The target was the RapH N-terminal domain-containing protein from Bacillus.

Target sequence: MLESYIYKKERIPYEVLISKLNTWYTTIRKNMIDETKKKKSKIESLLEEVEMKQEVLLYYQLLDFRHELMLIYLRSKDV

Starting nanobody (VHH), numbered sequentially along the chain: QVQLVESGGGLVQVGGSLRLSCVVSGSTSSVYLIGWYRQAPGKRREMVADIFGKRRTKYAGSVKGRFTISRDNAKKTSYLQMNNVKPEDTGVYYCRLQYLGDYWGQGTQVTVSS

Predicted starting complex, target first:
């Protein structure tokens, strides 16, 4: 069976979902705060509509955790 | 430290309704998967329902159409609405939260009487 999921009754390849997560990671690494928030919201909406594999959920959560650490770091430097 | 506290269990008549609650404390994020599992005596713990975000829900076949899972992120609470309960719904119901790992509540007893 292909590694895929269904979005609004459509199949989306696993590689496309991973690519979206990798793009989100890039915005986090570059401290693009507004773009990162927008991409997180879009990814969450997508994950709400699909048969999500455990590794995708974990990767999303790791990126969210890294994003939160970066925000904490940035706020501490604004003192 | 993430902690889960279930409540709302008790005695309910066949065909009746009961609402379980799971309050999440200590979490710094709302991107978790949260669900309900149950265990009858002498049986393995089984998934009943889970929810990710506001809308992604999954149900065991035996409870579809009768149970509804929901969450209120402002209250950090997940709900399991149990309608038209059957004797086979009797067991200990556990809340499970998955965020970079697994967290479990202590369980709440549900007993369906005829």
């Amino acid at each position: 069976m292909l590694e895929s999921y269904i979005y609004k009754k459509e199949r989306i390849p696993y590689e496309v979902l991973i690519s979206k997560l990798n793009t989100w990671y890039t915005t986090i690494r570059k401290n693009m705060i507004d773009e990162t928030k927008k991409k997180k919201s879009k990814i969450e909406s997508l994950l709400e509509e699909v048969e999500m594999k455990q590794e995708v959920l974990l990767y999303y959560q790791l990126l969210d955790f890294r994003h939160e650490l970066m925000l904490i770091y940035l706020r501490s430097k604004d003192v | 430290q993430v902690q889960l506290v279930e409540s709302g269990g008790g005695l309910v008549q066949v065909g009746g309704s009961l609402r379980l609650s799971c309050v999440v404390s200590g979490s710094t994020s709302s991107v978790y998967l949260i669900g309900w599992y149950r265990q009858a005596p002498g049986k393995r713990r089984e998934m009943v329902a889970d929810i990710f975000g506001k809308r992604r829900t999954k149900y065991a076949g035996s409870v579809k159409g009768r149970f509804t899972i929901s969450r209120d992120n402002a209250k950090k609470t997940s709900y399991l609405q149990m309608n038209n309960v059957k004797p086979e719904d009797t067991g200990v119901y556990y809340c499970r939260l998955q965020y970079l790992g697994d967290y479990w509540g202590q369980g709440t007893q549900v007993t369906v009487s005829s």

All structures were computed, and each mutation's effect was inferred from a prediction of the interface rather than measured.

## Design 1: positions 33 and 99

Introducing p.Leu33Lys and p.Tyr99Ile into the starting nanobody, the first baseline, sharply reduced predicted binding. Leu33 in CDR1 had rested against target Leu57, and Tyr99 in CDR3 against target Gln61. The variant could not be placed reliably, so its contacts were unknown. A charge beside a leucine and the loss of a broad aromatic surface were both plausible costs.

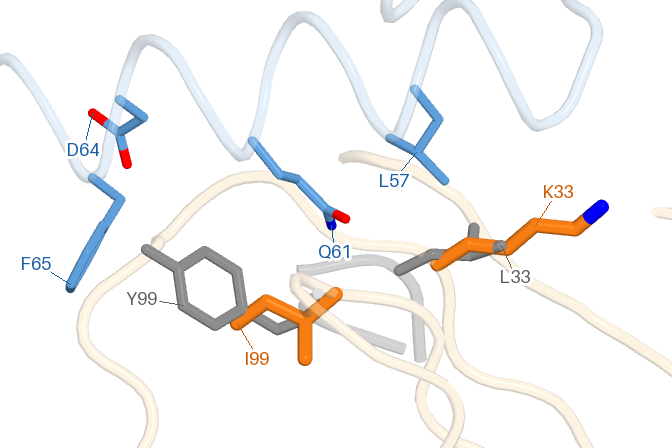
The p.Leu33Lys and p.Tyr99Ile sites, with old side chains in gray, new ones in orange, and target Leu57, Gln61, Asp64 and Phe65 in blue. Dashes in these pictures mark polar contacts in a single prediction; some don't hold up in repeat predictions, and the text doesn't count them.

## Design 2: positions 33, 54, 56 and 99

With p.Leu33Phe, p.Lys54His, p.Arg56Phe and p.Tyr99Phe, the modelled interface deteriorated severely. In CDR2, the Lys54 backbone had hydrogen-bonded to target Glu48, while Arg56 lay against that glutamate and bonded to the backbone of target Val50. Phenylalanine cannot form such a side-chain bond, although no dependable pose emerged to show which mutation mattered.

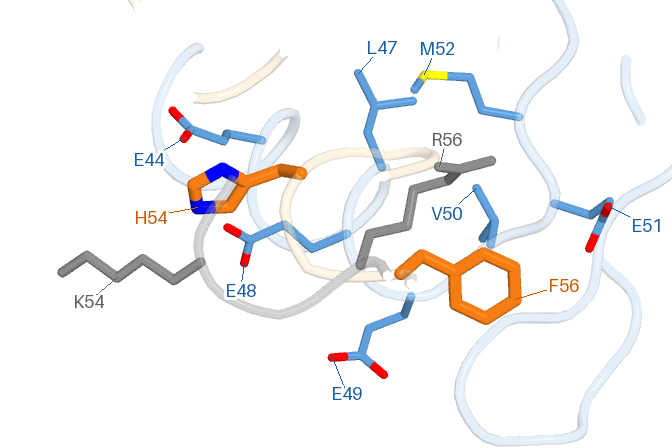
Mutations p.Arg56Phe and p.Lys54His, overlaid on the baseline pose near target Glu48, Glu49 and Val50.

## Design 3: positions 53, 55, 56 and 99

The combination of p.Gly53Arg, p.Arg55Gly, p.Arg56Tyr and p.Tyr99Val was computed to be highly unfavorable. Binder Arg55 had formed salt bridges with target Glu48 and Glu49, which glycine could not replace, and Gly53 had only grazed target Glu44 and Glu48. The binding position became uncertain, suggesting that the added arginine did not make up for the other changes.

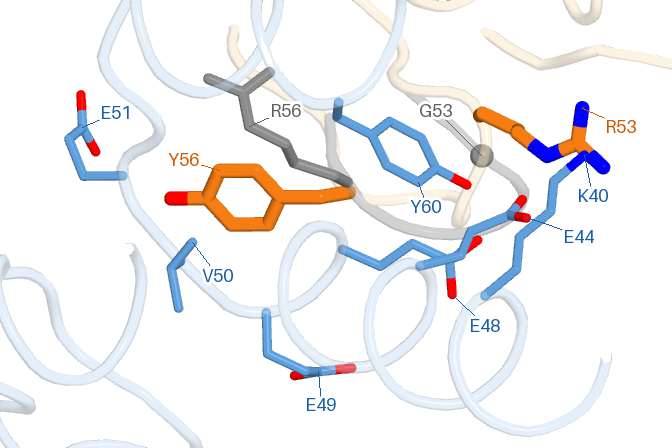
Mutations p.Arg56Tyr and p.Gly53Arg, overlaid on the baseline pose near target Glu44, Glu48 and Val50.

## Design 4: position 100

On its own, p.Leu100Pro was predicted to impair binding greatly. This CDR3 leucine had contacted target Gln61, Leu62 and Phe65, and its backbone had hydrogen-bonded to Gln61. No credible complex was obtained with proline, which lacks an amide hydrogen and restricts the backbone, and so may have disturbed both bonding and packing.

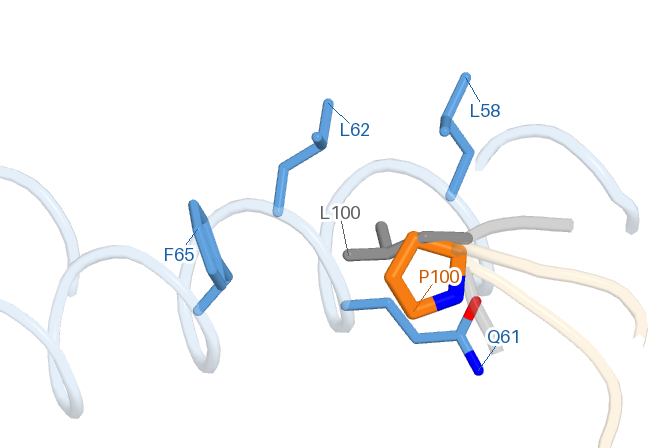
Mutation p.Leu100Pro beside target Leu58, Gln61, Leu62 and Phe65.

## Design 5: positions 31 and 98

Predicted affinity rose with p.Val31Gln and p.Gln98Phe. Binder Val31 had lain against target Tyr60 and Asp64; glutamine kept the Tyr60 contact and added a hydrogen bond to it. In CDR3, Phe98 exchanged a hydrogen bond to target Gln54 for packing across Gln54, Leu57, Leu58 and Gln61, a leucine-rich helical surface that plausibly suited a nonpolar ring. Both positions retained their backbone bonds to target Gln61.

Binder Arg96 now bonded to target Gln54, and Arg55 traded its salt bridge with target Glu48 for a backbone hydrogen bond. Both mutations entered the baseline, their separate contributions unresolved.

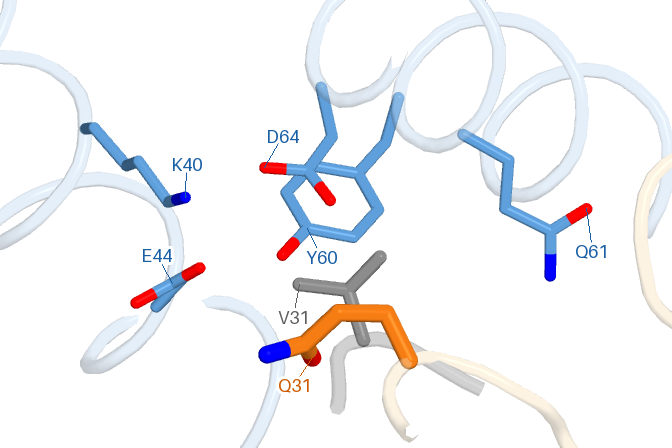
Mutation p.Val31Gln beside target Glu44, Tyr60, Gln61 and Asp64.

## Design 6: positions 29, 33, 55 and 58

Together, p.Ser29Thr, p.Leu33Arg, p.Arg55Ser and p.Lys58Glu reduced predicted binding. Binder Ser55 and Glu58 made no lasting contacts, forfeiting the salt bridges to target Glu49 and Glu51. Arg33 only brushed target Leu57, and Thr29 remained peripheral. Elsewhere, binder Gln31 lost its side-chain bond to target Tyr60, and Arg56 approached the like-charged target Arg11. Poorer charge pairing and looser packing may both have contributed.

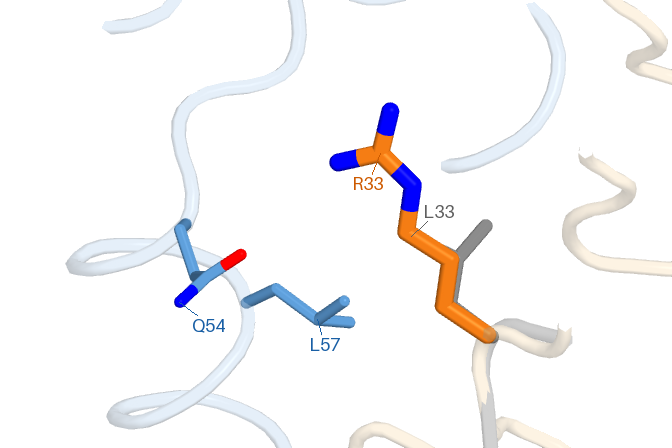
Mutation p.Leu33Arg beside target Gln54 and Leu57.

## Design 7: positions 29, 31, 99 and 100

Predicted affinity fell steeply with p.Ser29Phe, p.Gln31Asn, p.Tyr99Leu and p.Leu100Val. Apart from the peripheral position 29, each mutation shrank a side chain lying along target Tyr60, Gln61 or Leu62. The smaller residues may have failed to reach this helix, but the pose was too uncertain to tell.

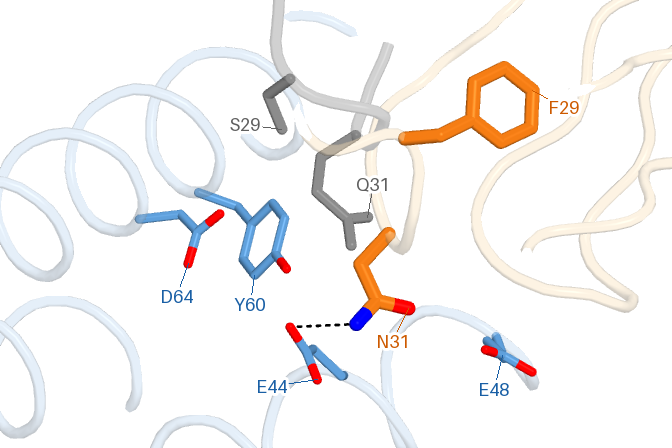
Mutations p.Gln31Asn and p.Ser29Phe near target Glu44, Tyr60 and Asp64.

## Design 8: positions 29, 31, 52 and 98

The modelled interface deteriorated with p.Ser29Arg, p.Gln31Ile, p.Phe52Leu and p.Phe98Gln. Restoring glutamine at binder position 98 removed the packing over target Leu57 and Leu58, leaving only the backbone bond to Gln61. Binder Leu52 kept target Met52 and Leu57 but lost Leu47 and Tyr60. Ile31 packed against target Glu44, Leu47 and Tyr60 without glutamine's side-chain bond, while Arg29 found no partner. Binder Leu33 also left target Leu57, so thinner nonpolar coverage was a likely cause.

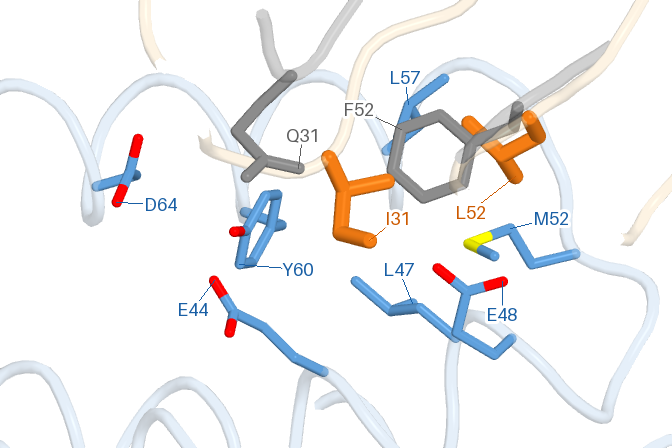
Mutations p.Gln31Ile and p.Phe52Leu near target Leu47, Met52, Leu57 and Tyr60.

## Design 9: position 56

The single mutation p.Arg56Asn was predicted to improve binding. Arginine had stretched over target Glu48, Val50 and Glu51, bonding to the Val50 backbone. Asparagine bonded to the backbones of both Leu47 and Val50, and its own backbone bonded to Glu48. A short amide apparently fitted the main-chain groups exposed where the target helix gave way to a loop. Binder Gln31 also gained a bond to target Glu44, while Lys58 lost its salt bridge to target Glu51. Asn56 was carried forward.

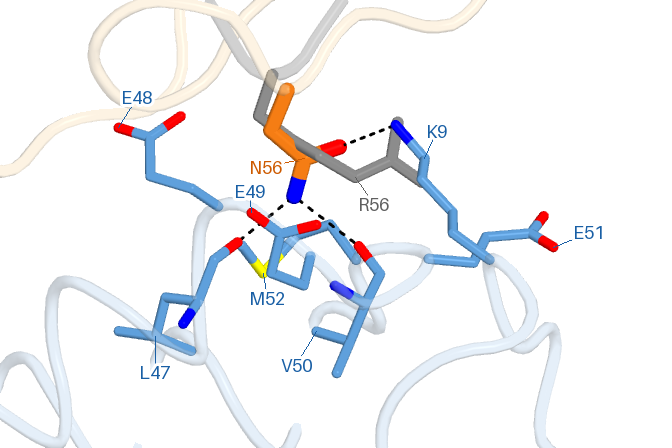
Mutation p.Arg56Asn beside target Leu47, Glu48, Val50 and Glu51.

## Design 10: positions 28, 52, 57 and 58

The set p.Thr28Ile, p.Phe52Leu, p.Thr57Ile and p.Lys58Tyr was computed to be favorable. Whereas binder Lys58 had merely skimmed target Met52, tyrosine packed against Arg11 and Met52 and hydrogen-bonded to Arg11 and the Met52 backbone. Its polar-tipped ring plausibly suited this mixed surface. The backbone of binder Ile57 also reached target Arg11, Leu52 preserved phenylalanine's contacts with target Leu47, Met52 and Leu57, and Ile28 stayed clear of the interface.

Binder Leu33 switched from target Leu57 to Met52, while the bonds from binder Gln31 to target Glu44 and from the Asn56 backbone to target Glu48 lapsed. All four mutations joined the baseline, although none could be credited individually.

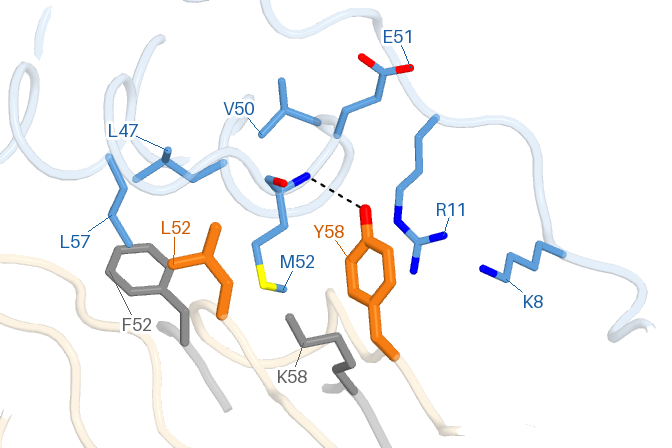
Mutations p.Phe52Leu and p.Lys58Tyr near target Arg11, Leu47, Met52 and Leu57.

## Design 11: positions 58 and 98

Predicted binding was essentially unchanged by p.Tyr58His and p.Phe98Val. Binder His58 maintained packing and hydrogen bonding with target Arg11 and gained a bond to Glu51, but lost Met52. Val98 still covered target Gln54 and Leu57 and kept the backbone bond to Gln61. A polar ring and a smaller hydrophobic residue thus seemed adequate, unless their effects cancelled. The baseline was retained.

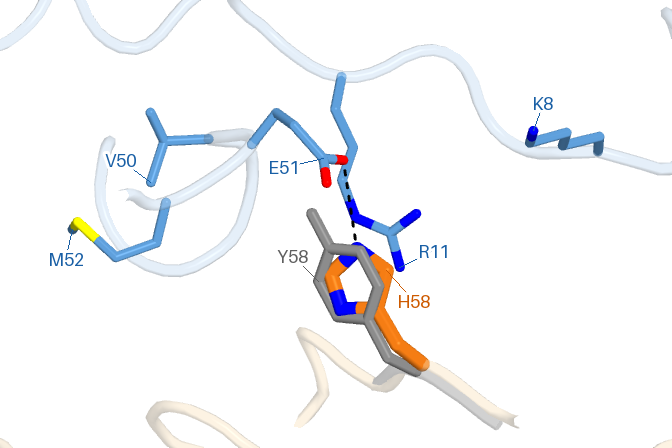
Mutation p.Tyr58His beside target Arg11, Glu51 and Met52.

## Design 12: positions 52, 55, 58 and 59

Combining p.Leu52Gly, p.Arg55Tyr, p.Tyr58Asn and p.Tyr59Ile lowered predicted affinity drastically. Binder Gly52 and Asn58 no longer engaged the target, and the bonds from Asn56 and Ile57 to target Arg11 disappeared. Tyr55 reproduced arginine's contacts with target Glu48, and position 59 remained outside the interface. The loss therefore probably arose around target Arg11 and Met52.

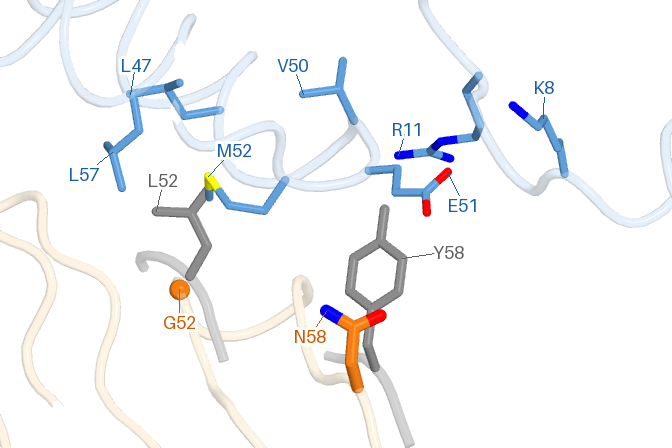
Mutations p.Tyr58Asn and p.Leu52Gly near target Arg11, Leu47, Met52 and Leu57.

## Design 13: positions 52, 57, 58 and 96

A large deterioration of the modelled interface followed p.Leu52Glu, p.Ile57Gln, p.Tyr58Asn and p.Arg96Phe, and no trustworthy pose remained. The mutations put a charge where leucine had met target Leu47, Met52 and Leu57, removed the ring beside target Arg11, and eliminated the side chain that bonded to target Gln54. Any of these could have been responsible.

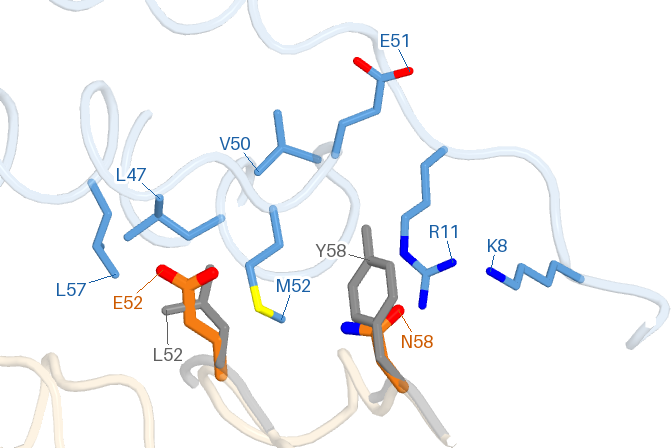
Mutations p.Leu52Glu and p.Tyr58Asn, overlaid on the baseline pose near target Arg11, Met52 and Leu57.

## Design 14: positions 52, 55, 56 and 99

Mutations p.Leu52Met, p.Arg55Lys, p.Asn56Tyr and p.Tyr99Ser were predicted to impair binding severely. The first two were conservative, but tyrosine was perhaps too bulky to replace binder Asn56, which had bonded to target Arg11 and the Leu47 and Val50 backbones. Serine also offered target Gln61 little surface. Without a reliable complex, these explanations remained tentative.

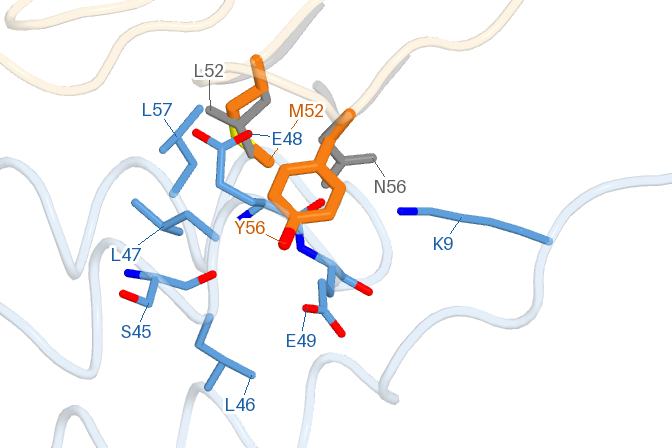
Mutations p.Asn56Tyr and p.Leu52Met, overlaid on the baseline pose near target Leu47, Glu48 and Leu57.

## Design 15: positions 32 and 57

The pair p.Tyr32Trp and p.Ile57Phe was computed to be unfavorable. Neither site changed its own contacts: binder Trp32 still grazed target Gln61, and the Phe57 backbone still bonded to target Arg11. However, binder Tyr58 lost its bond to Arg11, and both it and Leu33 stopped packing against target Met52. The added bulk may have displaced these neighbors.

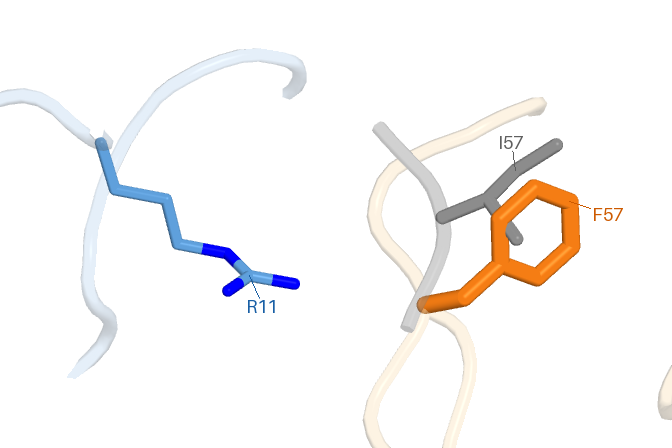
Mutation p.Ile57Phe beside target Arg11.

## Design 16: positions 32, 50, 98 and 100

Predicted binding was greatly reduced by p.Tyr32His, p.Asp50Tyr, p.Phe98Ile and p.Leu100Asp, and the nanobody's placement became unreliable. Tyrosine may have crowded target Met52, which binder Asp50 had touched, while aspartate at position 100 was a poor chemical match for target Leu62. Ile98 was a weaker suspect, since valine had been accommodated there.

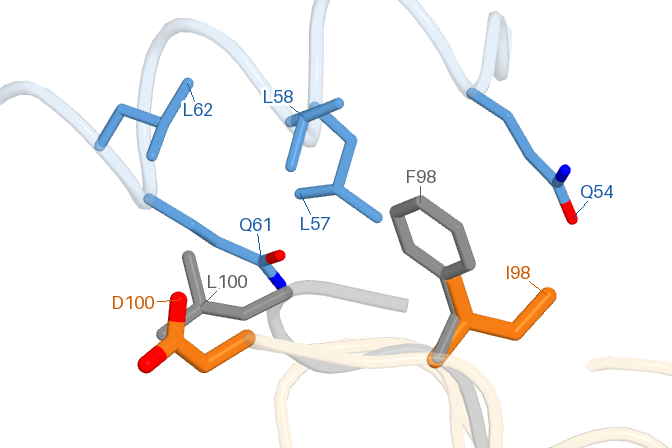
Mutations p.Phe98Ile and p.Leu100Asp, overlaid on the baseline pose near target Leu57, Leu58, Gln61 and Leu62.

## Design 17: positions 29, 50, 54 and 58

With p.Ser29Tyr, p.Asp50Glu, p.Lys54Arg and p.Tyr58Phe, predicted affinity fell markedly. The pose shifted, binder Glu50 lost target Met52, and Phe58 held neither Met52 nor Arg11. Arg54 kept the backbone bond to target Glu48, and Tyr29 stayed marginal. The result was consistent with a role for the Tyr58 hydroxyl, but did not isolate it.

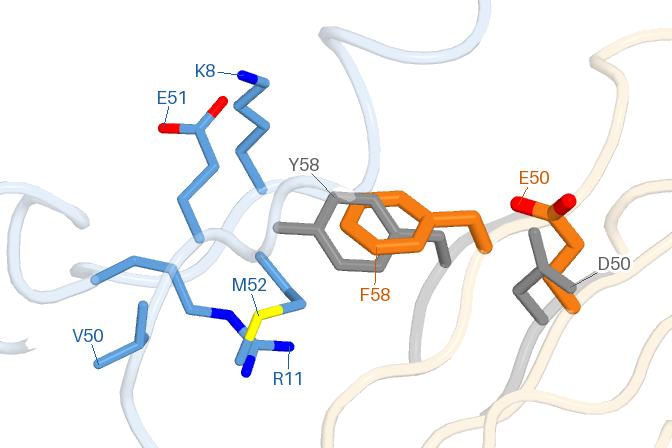
Mutations p.Tyr58Phe and p.Asp50Glu near target Arg11, Glu51 and Met52.

## Design 18: position 52

Alone, p.Leu52Val left predicted binding about the same. Valine retained target Met52 but no longer reached Leu47 or Leu57, and binder Leu33 also lost Met52. The contacts did not explain why these losses cost so little. Leucine remained in the baseline.

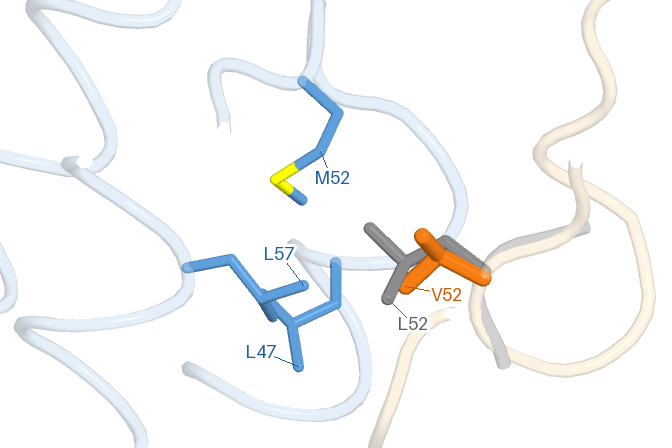
Mutation p.Leu52Val beside target Leu47, Met52 and Leu57.

## The resulting nanobody

Design 10 was the best overall, carrying p.Thr28Ile, p.Val31Gln, p.Phe52Leu, p.Arg56Asn, p.Thr57Ile, p.Lys58Tyr and p.Gln98Phe. Its predicted binding far exceeded that of the starting nanobody, although the interface was modelled with only moderate confidence.

Final sequence: QVQLVESGGGLVQVGGSLRLSCVVSGSISSQYLIGWYRQAPGKRREMVADILGKRNIYYAGSVKGRFTISRDNAKKTSYLQMNNVKPEDTGVYYCRLFYLGDYWGQGTQVTVSS

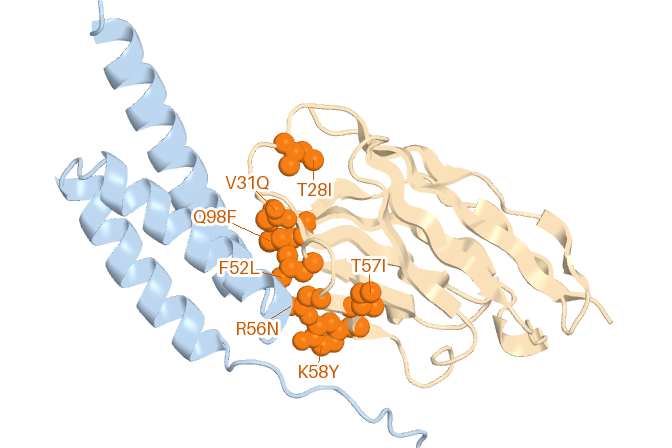
The final complex, with the target in pale blue, the nanobody in pale orange and side chains that differ from the start as orange spheres.

Along the target helix spanning Gln54 to Leu62, the predictions favored nonpolar side chains at binder positions 98 and 100, with backbone hydrogen bonds to target Gln61. Binder Gln31 covered target Tyr60, Arg96 bonded to target Gln54, and Tyr99 lay against Gln61. Every design replacing Tyr99 was predicted to bind far less well, though that position was never varied alone.

Around target Leu47, Met52 and Arg11, the predictions favored a hydrophobic residue at binder position 52, where valine sufficed, a short amide at 56, and a hydrogen-bonding ring such as tyrosine or histidine at 58. Salt bridges to target Glu49 and Glu51 appeared dispensable, since the best design had neither. The clearest change to avoid was proline at binder position 100. Less certainly, because they were tested only in combinations, the predictions disfavored charges at 33, 52 and 100, glycine at 52, aromatic residues at 56, and added bulk at 32, 50 or 57.